The target is a bacterial DUF5655 domain-containing protein.

Target sequence: MRSIVEYLERVQILIKELSRVEIERYEEQVLSEERGNLRIRLRFFDNSLLEISEAIHIMKETFTWLSYRYHYQNPDGSIIFRYDNTPHHPDVDTYPDHKHVGESVINAARPGIEKVLSEVKEHIKSKG

Starting nanobody, numbered sequentially along the chain: EVQLVESGGGLVQAGGSLRLSCVASGINVEDNIMAWYRQPPGNERDWVATIGDRGSGKADSVKGRFTVSRDNAKNTLYLQMNSLEPEDTATYYCWDTFNRIWGQGTLVTVSS

Computed backbone of the complex, before any changes:
């Protein structure tokens, strides 16, 4: 994968293939061939919400996520989990990458959009 | 050729209302995710609202004041803007999300 547009097109495919999901926001910002931003808001059929934000920089054909936030919440707004790289938790082994589970922060590398979607689907299925 | 043509902008007093239209050709608005953005003078484009078959949403800054809708038979997207404030002054753009096509924009000026 060599350009922001190629990455964004792969994300479009992932989102288009979802079923029983409302798309409340889908924002792409292509700043250059090497720089882009992505913001997506998905409402699942159980009214849970996933917010996806990414700021991406390609350097010498290497993708760097300057920032990311994958935030999943209950219909009432309470957090289920969030992955982000905001440098607030220097004590985790994966710093600045981490995962919030409720009020806890644990070690986690960046999962990527596909794994986050799988985790959301498993959460919904486990409530069934 | 895909084209998006916005209209309905103009000068309005604070507290007033405007309805913007975006007429599409070369695509069906029904089959796409359409959006409104705005660009305040000297600033970047900001997301305002999204609408498609699979849901809709709007920015917190316009909740309760703006409503996005569409008329699929007319291939037209609308933005109803009520209780306008000077901070709403911007060029408003229609956007086809998956085809990445902008309209030319329509200027809205809200005077105090």
């Amino acid at each position: 994968m060599r350009s922001i547009v190629e990455y964004l097109e792969r994300v479009q495919i992932l989102i288009k293939e979802l079923s029983r999901v409302e798309i409340e926001r889908y924002e792409e910002q292509v700043l250059s061939e090497e720089r882009g931003n992505l913001r997506i808001r998905l409402r699942f059929f159980d009214n849970s919400l996933l917010e996806i934000s990414e700021a991406i920089h390609i350097m010498k054909e290497t993708f760097t996520w300057l920032s990311y936030r994958y935030h999943y919440q209950n219909p009432d707004g309470s957090i289920i989990f969030r992955y982000d790289n905001t440098p607030h938790h220097p004590d985790v082994d994966t710093y600045p990458d981490h995962k919030h589970v409720g009020e806890s922060v644990i070690n986690a590398a960046r999962p990527g959009i596909e794994k986050v979607l799988s985790e959301v689907k498993e959460h919904i299925k486990s409530k069934g | 050729e895909v084209q998006l043509v916005e209209s309905g902008g103009g000068l309005v007093q604070a507290g007033g209302s405007l309805r913007l239209s975006c007429v599409a050709s070369g695509i069906n608005v029904e089959d796409n995710i359409m959006a409104w953005y705005r660009q305040p003078p000297g600033n970047e484009r900001d997301w305002v609202a999204t609408i498609g078959d699979r849901g809709s949403g709007k920015a917190d800054s316009v909740k309760g004041r703006f409503t996005v809708s569409r008329d699929n038979a007319k291939n037209t997207l609308y933005l109803q803007m009520n209780s306008l404030e000077p901070e709403d002054t911007a060029t408003y753009y229609c956007w086809d999300t998956f085809n990445r096509i902008w309209g030319q924009g329509t200027l809205v000026t809200v005077s105090s």

All structures and outcomes here come from computational prediction, and none has been tested experimentally.

## Trial 1: Arg100→Lys

Predicted affinity for the Arg100→Lys variant falls sharply. In the starting binder, this CDR3 arginine forms salt bridges with target Glu9, in a helix, and Glu28, in a strand. Lysine keeps Glu28 and packs against Val30 but loses Glu9, while binder Phe98 loses its packing with target Tyr26. Its compact amine probably cannot span the acids as a guanidinium can. The starting design remains the current lead.

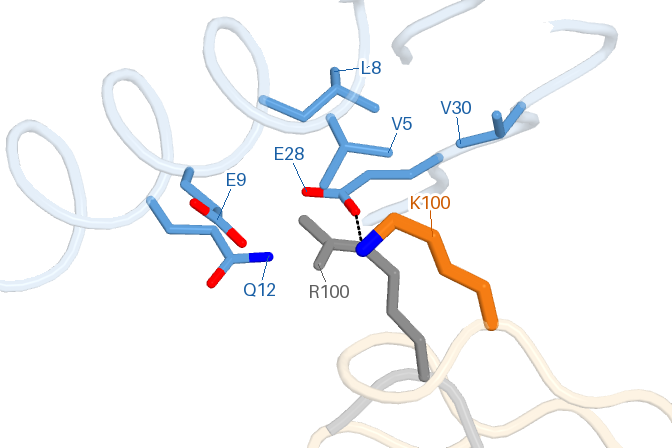
Arg100→Lys near target Glu9, Glu28 and Val30, with the old side chain in gray, the new one in orange and target residues in blue. Here and below, any dashes link polar atoms that lie close in one sampled model; a bond that most other predictions lack is treated as absent in the text.

## Trial 2: Lys58→Val and Phe98→Val

The Lys58→Val, Phe98→Val variant is thought to bind the target better. In CDR2, Lys58 grazes target Arg41, whereas valine makes no lasting contact. In CDR3, Phe98 packs against target Gln12, Lys16 and Tyr26, whereas valine only brushes Gln12.

Binder Ile33 loses its packing with target Ile23, but hydrogen bonds appear from binder Thr50 and Arg54 to the backbones of target Tyr26 and Ile15, respectively, and between the binder Thr97 backbone and target Gln12. Less bulk or less charge repulsion may let the binder settle differently, though neither mutation can be credited alone. Both enter the current lead.

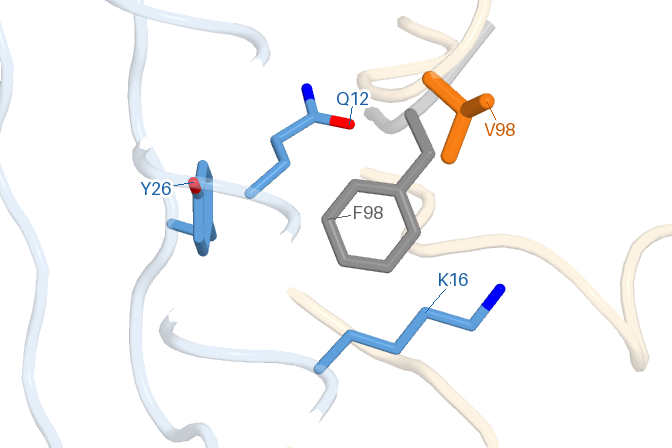
Phe98→Val beside target Gln12, Lys16 and Tyr26.

## Trial 3: Gly57→Gln

Gly57→Gln in the binder is expected to lower affinity greatly. This CDR2 glycine hydrogen-bonds, backbone to backbone, with Glu24 in the target strand. With glutamine, the complex cannot be modelled reliably. A side chain may crowd the close approach of the main chains, and the mutation is dropped.

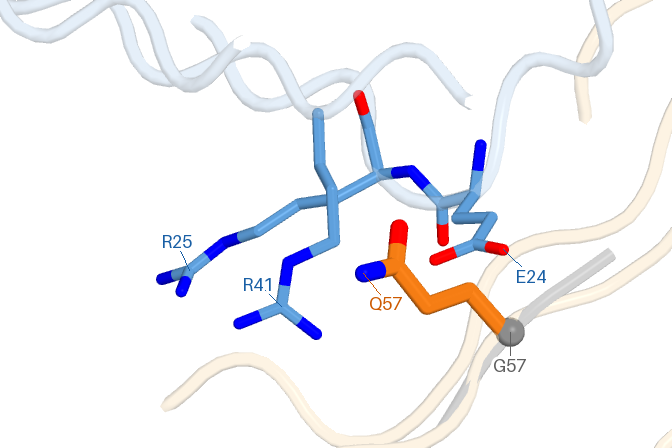
Gly57→Gln overlaid on the lead's pose, with target Glu24, Arg25 and Arg41.

## Trial 4: Arg100→Ile

Predicted binding after Arg100→Ile is much reduced, and the binder's placement becomes uncertain. Short, branched and nonpolar, isoleucine cannot replace the salt bridges to target Glu9 and Glu28. Arginine stays.

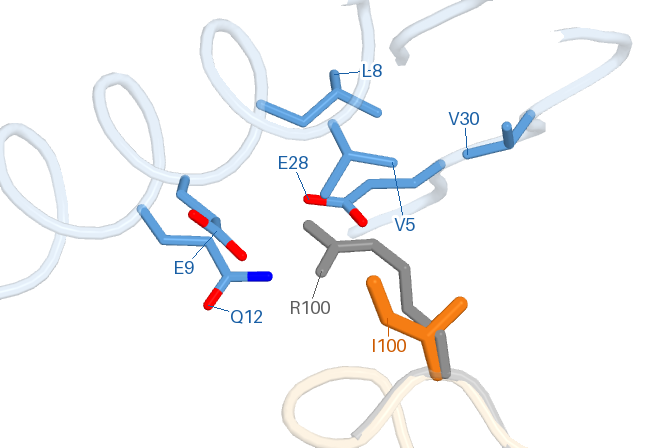
Arg100→Ile overlaid on the lead's pose, near target Glu9 and Glu28.

## Trial 5: Arg100→Met

Owing to Arg100→Met, the modelled complex weakens severely and has no dependable arrangement. Methionine is long and flexible but offers no charge to target Glu9 or Glu28, so reach alone appears insufficient. The current lead is unchanged.

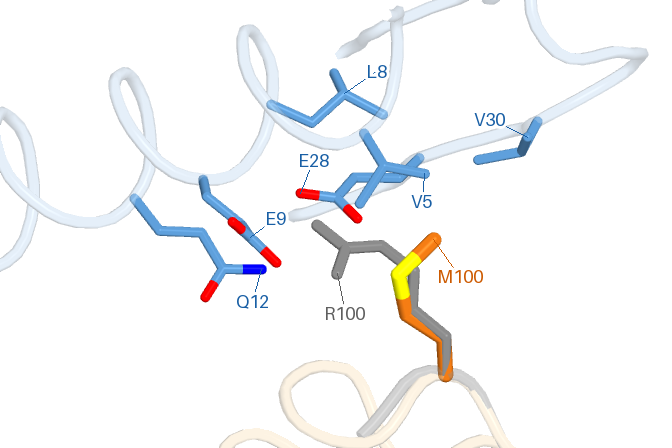
Arg100→Met overlaid on the lead's pose, near target Glu9 and Glu28.

## Trial 6: Asn99→Ser

Predicted affinity for the Asn99→Ser variant goes up. Neither residue at this CDR3 position touches the target consistently, so direct contacts do not explain the gain. In the binder, framework Tyr37 gains a hydrogen bond to the backbone of target Glu28, Trp95 packs against that same glutamate, and Thr97 loses its packing with target Tyr26. Serine may alter how the loop sits. It joins the current lead.

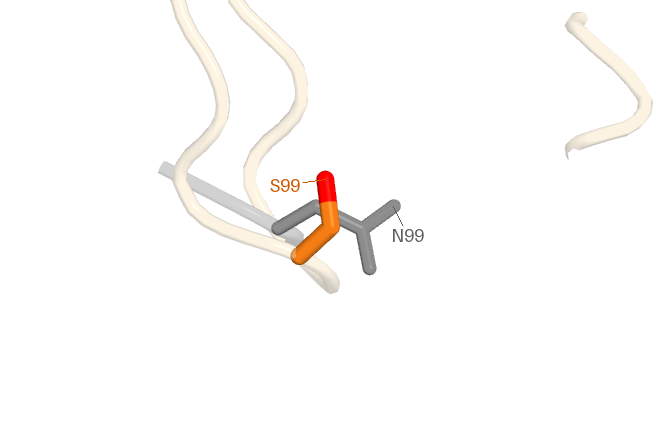
Asn99→Ser, with no target residue near enough to be drawn.

## Trial 7: Gly55→Phe and Trp95→Arg

The Gly55→Phe, Trp95→Arg variant is thought to be far less able to bind, and no reliable complex emerges. In the current lead, Gly55 of CDR2 lightly touches target Glu22 and Ile23, and Trp95 of CDR3 packs against target Glu28. Phenylalanine could crowd the strand, and arginine gives up a broad packing surface, but their effects cannot be separated. Neither is kept.

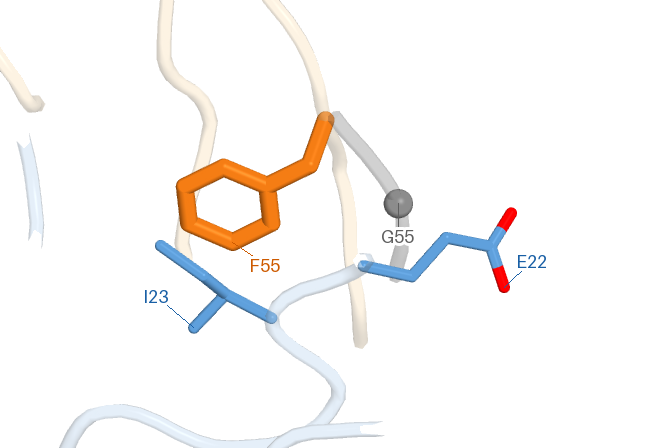
Gly55→Phe beside target Glu22 and Ile23.

## Trial 8: Thr50→Glu and Arg54→Phe

Together, the CDR2 mutations Thr50→Glu and Arg54→Phe are expected to lower affinity steeply, leaving the binding geometry unresolved. Binder Thr50 packs against target Arg25 and Tyr26 and hydrogen-bonds to the Tyr26 backbone. Binder Arg54 hydrogen-bonds to the backbones of target Ile15, Lys16 and Leu18, while its main chain pairs with Ile23. Neither new side chain can donate such bonds, so either could be responsible. Both are discarded.

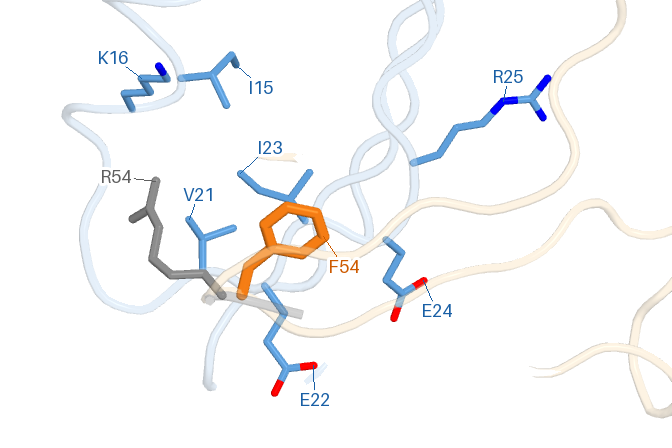
Arg54→Phe overlaid on the lead's pose, with target Ile15, Lys16 and Ile23.

## Trial 9: Thr50→Ile

Binding after Thr50→Ile is predicted to be far weaker, with no well-defined pose. Isoleucine shares threonine's branching but is larger and lacks the hydroxyl that bonds to the backbone of target Tyr26. Either difference may matter, and threonine is retained.

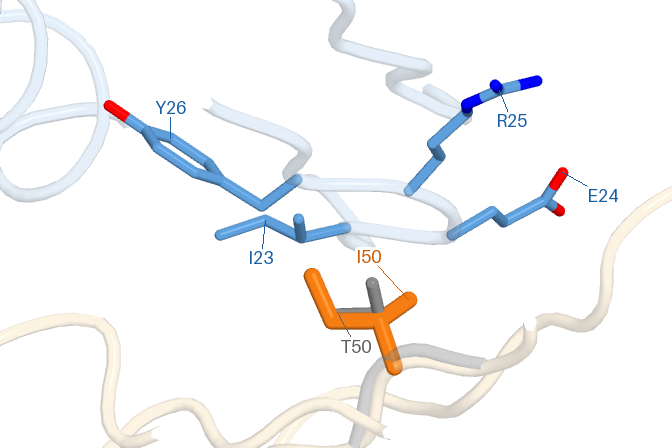
Thr50→Ile overlaid on the lead's pose, against target Arg25 and Tyr26.

## Trial 10: Gly55→Ile

With Gly55→Ile, the computed complex weakens greatly and the binder cannot be placed reliably. Glycine's light contact with target Glu22 and Ile23 thus need not mean spare room. Its small size or backbone flexibility may be what this part of CDR2 requires, and it stays.

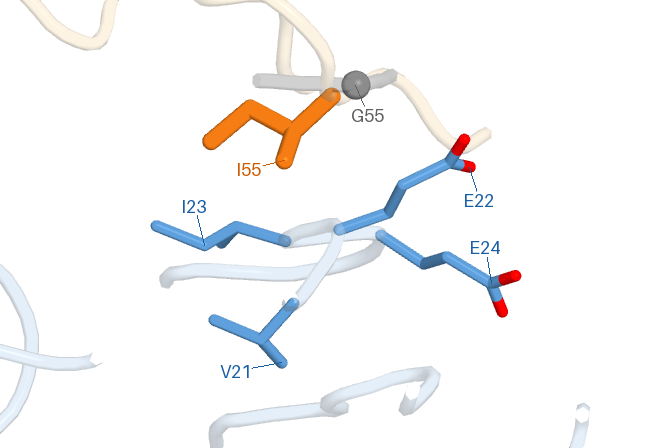
Gly55→Ile overlaid on the lead's pose, beside target Glu22 and Ile23.

## Trial 11: Gly57→Asp

Predicted affinity for the Gly57→Asp variant drops steeply. No dependable model emerges to preserve the backbone pairing with target Glu24. Charge repulsion is possible, but neutral glutamine also fares badly, which points to the side chain's presence itself. The current lead stands.

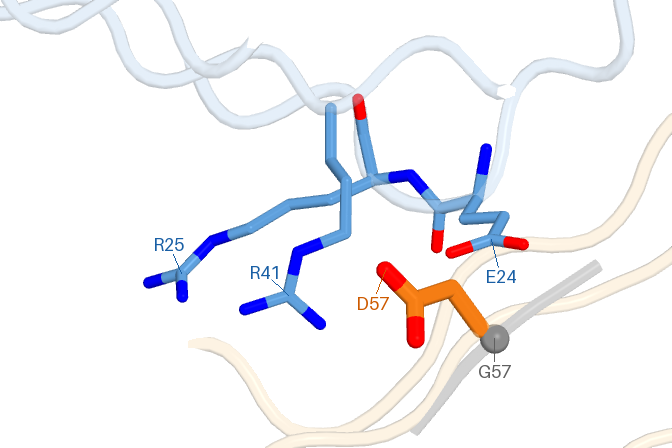
Gly57→Asp overlaid on the lead's pose, with target Glu24, Arg25 and Arg41.

## Trial 12: Gly57→Arg

The Gly57→Arg variant is thought to bind far less well, and its pose is likewise uncertain. Arginine could in principle pair with target Glu24, yet neutral, acidic and basic replacements all lose ground. The constraint is probably space or backbone geometry, so glycine remains.

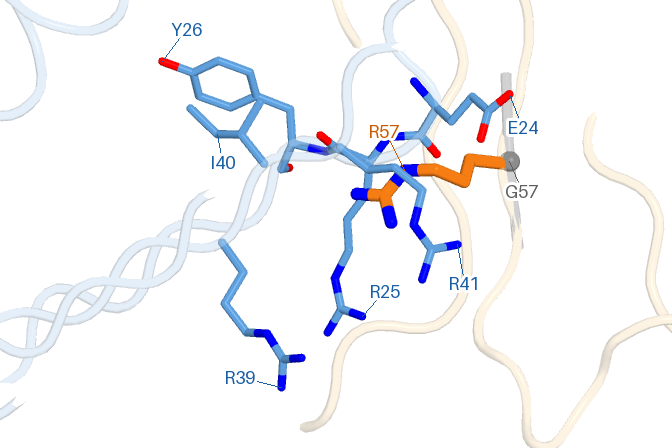
Gly57→Arg overlaid on the lead's pose, near target Glu24, Arg25, Arg39 and Arg41.

## Trial 13: Arg100→Ser

Arg100→Ser in the binder is expected to cut affinity heavily, with no convincing bound arrangement. Serine is polar but lacks the length and charge to bridge target Glu9 and Glu28. As with lysine, isoleucine and methionine, the likely cost is the missing guanidinium. The mutation is set aside.

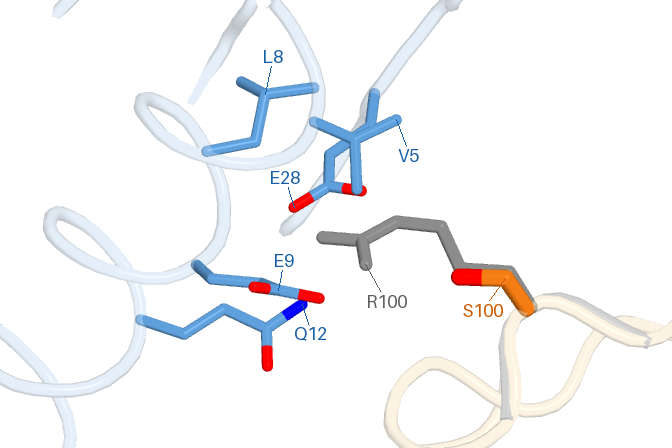
Arg100→Ser overlaid on the lead's pose, near target Glu9 and Glu28.

## Trial 14: Arg54→Tyr

Modelled binding after Arg54→Tyr is greatly reduced. Tyrosine keeps the main-chain bond with target Ile23 but loses those to the backbones of Ile15, Lys16 and Leu18, where the helix gives way to a loop. Binder Thr50 also stops packing against target Arg25, and binder Gly57 loses its bond with target Glu24. A rigid ring seems to unsettle CDR2 where a flexible hydrogen-bond donor fits. Arginine is kept.

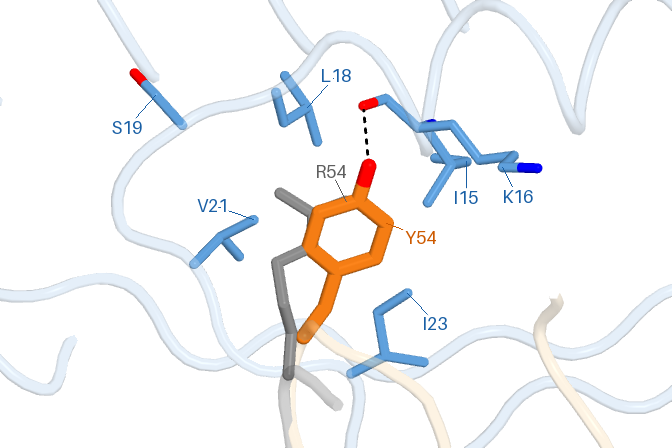
Arg54→Tyr near target Ile15, Lys16, Leu18 and Ile23.

## Trial 15: Thr50→Tyr

Owing to Thr50→Tyr, the predicted complex weakens markedly and lacks a reliable structure. Tyrosine has a hydroxyl, but at the end of a large ring that probably cannot fit where threonine meets target Arg25 and Tyr26. With the isoleucine result, this suggests a need for a small polar residue. The current lead is unchanged.

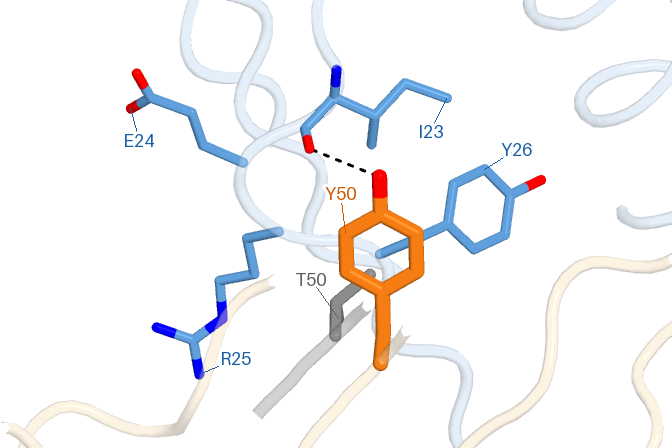
Thr50→Tyr against target Arg25 and Tyr26.

## Trial 16: Val98→Trp

Predicted affinity for the Val98→Trp variant falls a long way, and the binder's position is uncertain. In the current lead, this CDR3 valine only skims target Lys16. An indole may be too bulky beside the helix, although the starting design accommodates phenylalanine there. Valine stays.

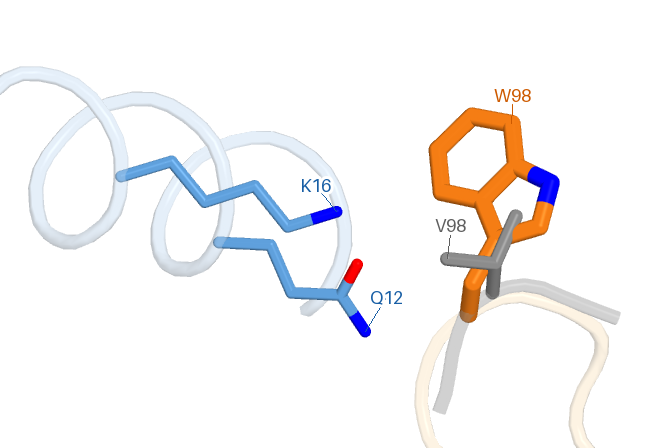
Val98→Trp overlaid on the lead's pose, beside target Gln12 and Lys16.

## Trial 17: Asp53→Thr

The Asp53→Thr variant is thought to bind the target better. This CDR2 aspartate has no persistent target contact, while threonine grazes target Ile23. Binder Asn32 gains a hydrogen bond to target Lys16, and binder Ile33 and Arg54 now pack against target Ile23 and Glu22, respectively. In exchange, Arg54 loses its bonds to the backbones of target Ile15 and Lys16, and binder Tyr37 its packing with target Glu27. Removing a negative charge near an acidic strand may help the loops resettle. The mutation is carried forward.

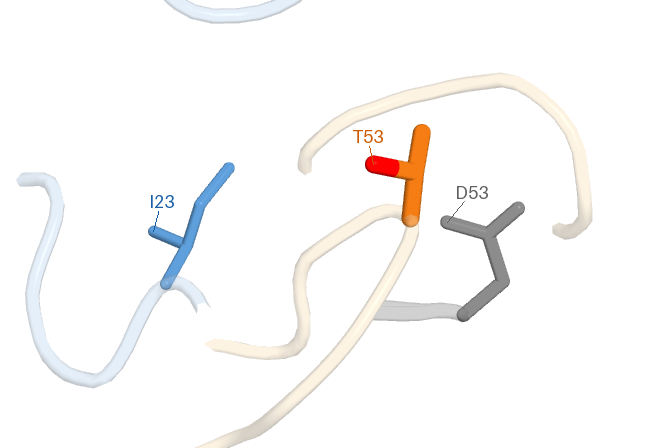
Asp53→Thr beside target Ile23.

## Final design and target preferences

The best design combines Asp53→Thr, Lys58→Val, Phe98→Val and Asn99→Ser. It is predicted to bind far better than the starting nanobody, with a confidently modelled interface.

Final sequence: EVQLVESGGGLVQAGGSLRLSCVASGINVEDNIMAWYRQPPGNERDWVATIGTRGSGVADSVKGRFTVSRDNAKNTLYLQMNSLEPEDTATYYCWDTVSRIWGQGTLVTVSS

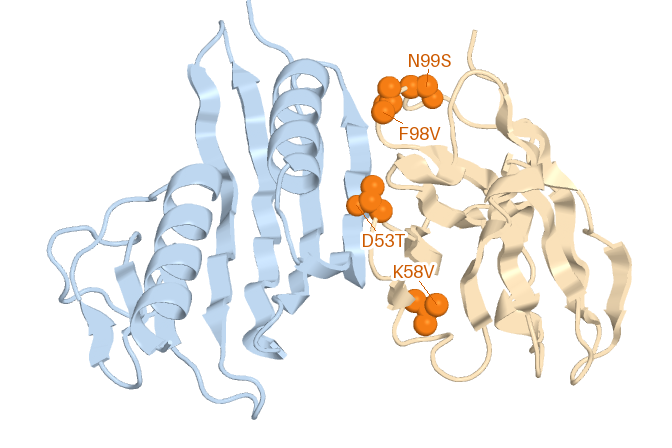
The final complex, with the target in pale blue, the binder in pale orange and side chains that differ from the start as orange spheres.

The predictions favor a binder that lies along target residues Glu22 to Glu28 and also reaches the neighboring helix. Along the strand, the binder's Arg54 and Ser56 backbones pair with Ile23 and its Gly57 backbone with Glu24, while its Thr50 and Tyr37 bond to the backbones of Tyr26 and Glu28. Binder Ile33, Trp47, Trp95 and Thr97 add packing. At the helix, binder Asp31 and Asn32 hydrogen-bond to Lys16, and binder Arg100 contacts Leu8 and links Glu9 to the strand's Glu28.

The favored binder residues are arginine at 100, glycine at 55 and 57, a small hydroxyl-bearing threonine at 50, and a long, flexible arginine at 54, although its particular hydrogen bonds can shift. The predicted gains come from small, uncharged residues at 53, 58, 98 and 99, with 58 and 98 changed only as a pair. The models argue against added bulk at 50, 55 or 57, an aromatic ring at 54, tryptophan at 98, and replacing Arg100, even with lysine.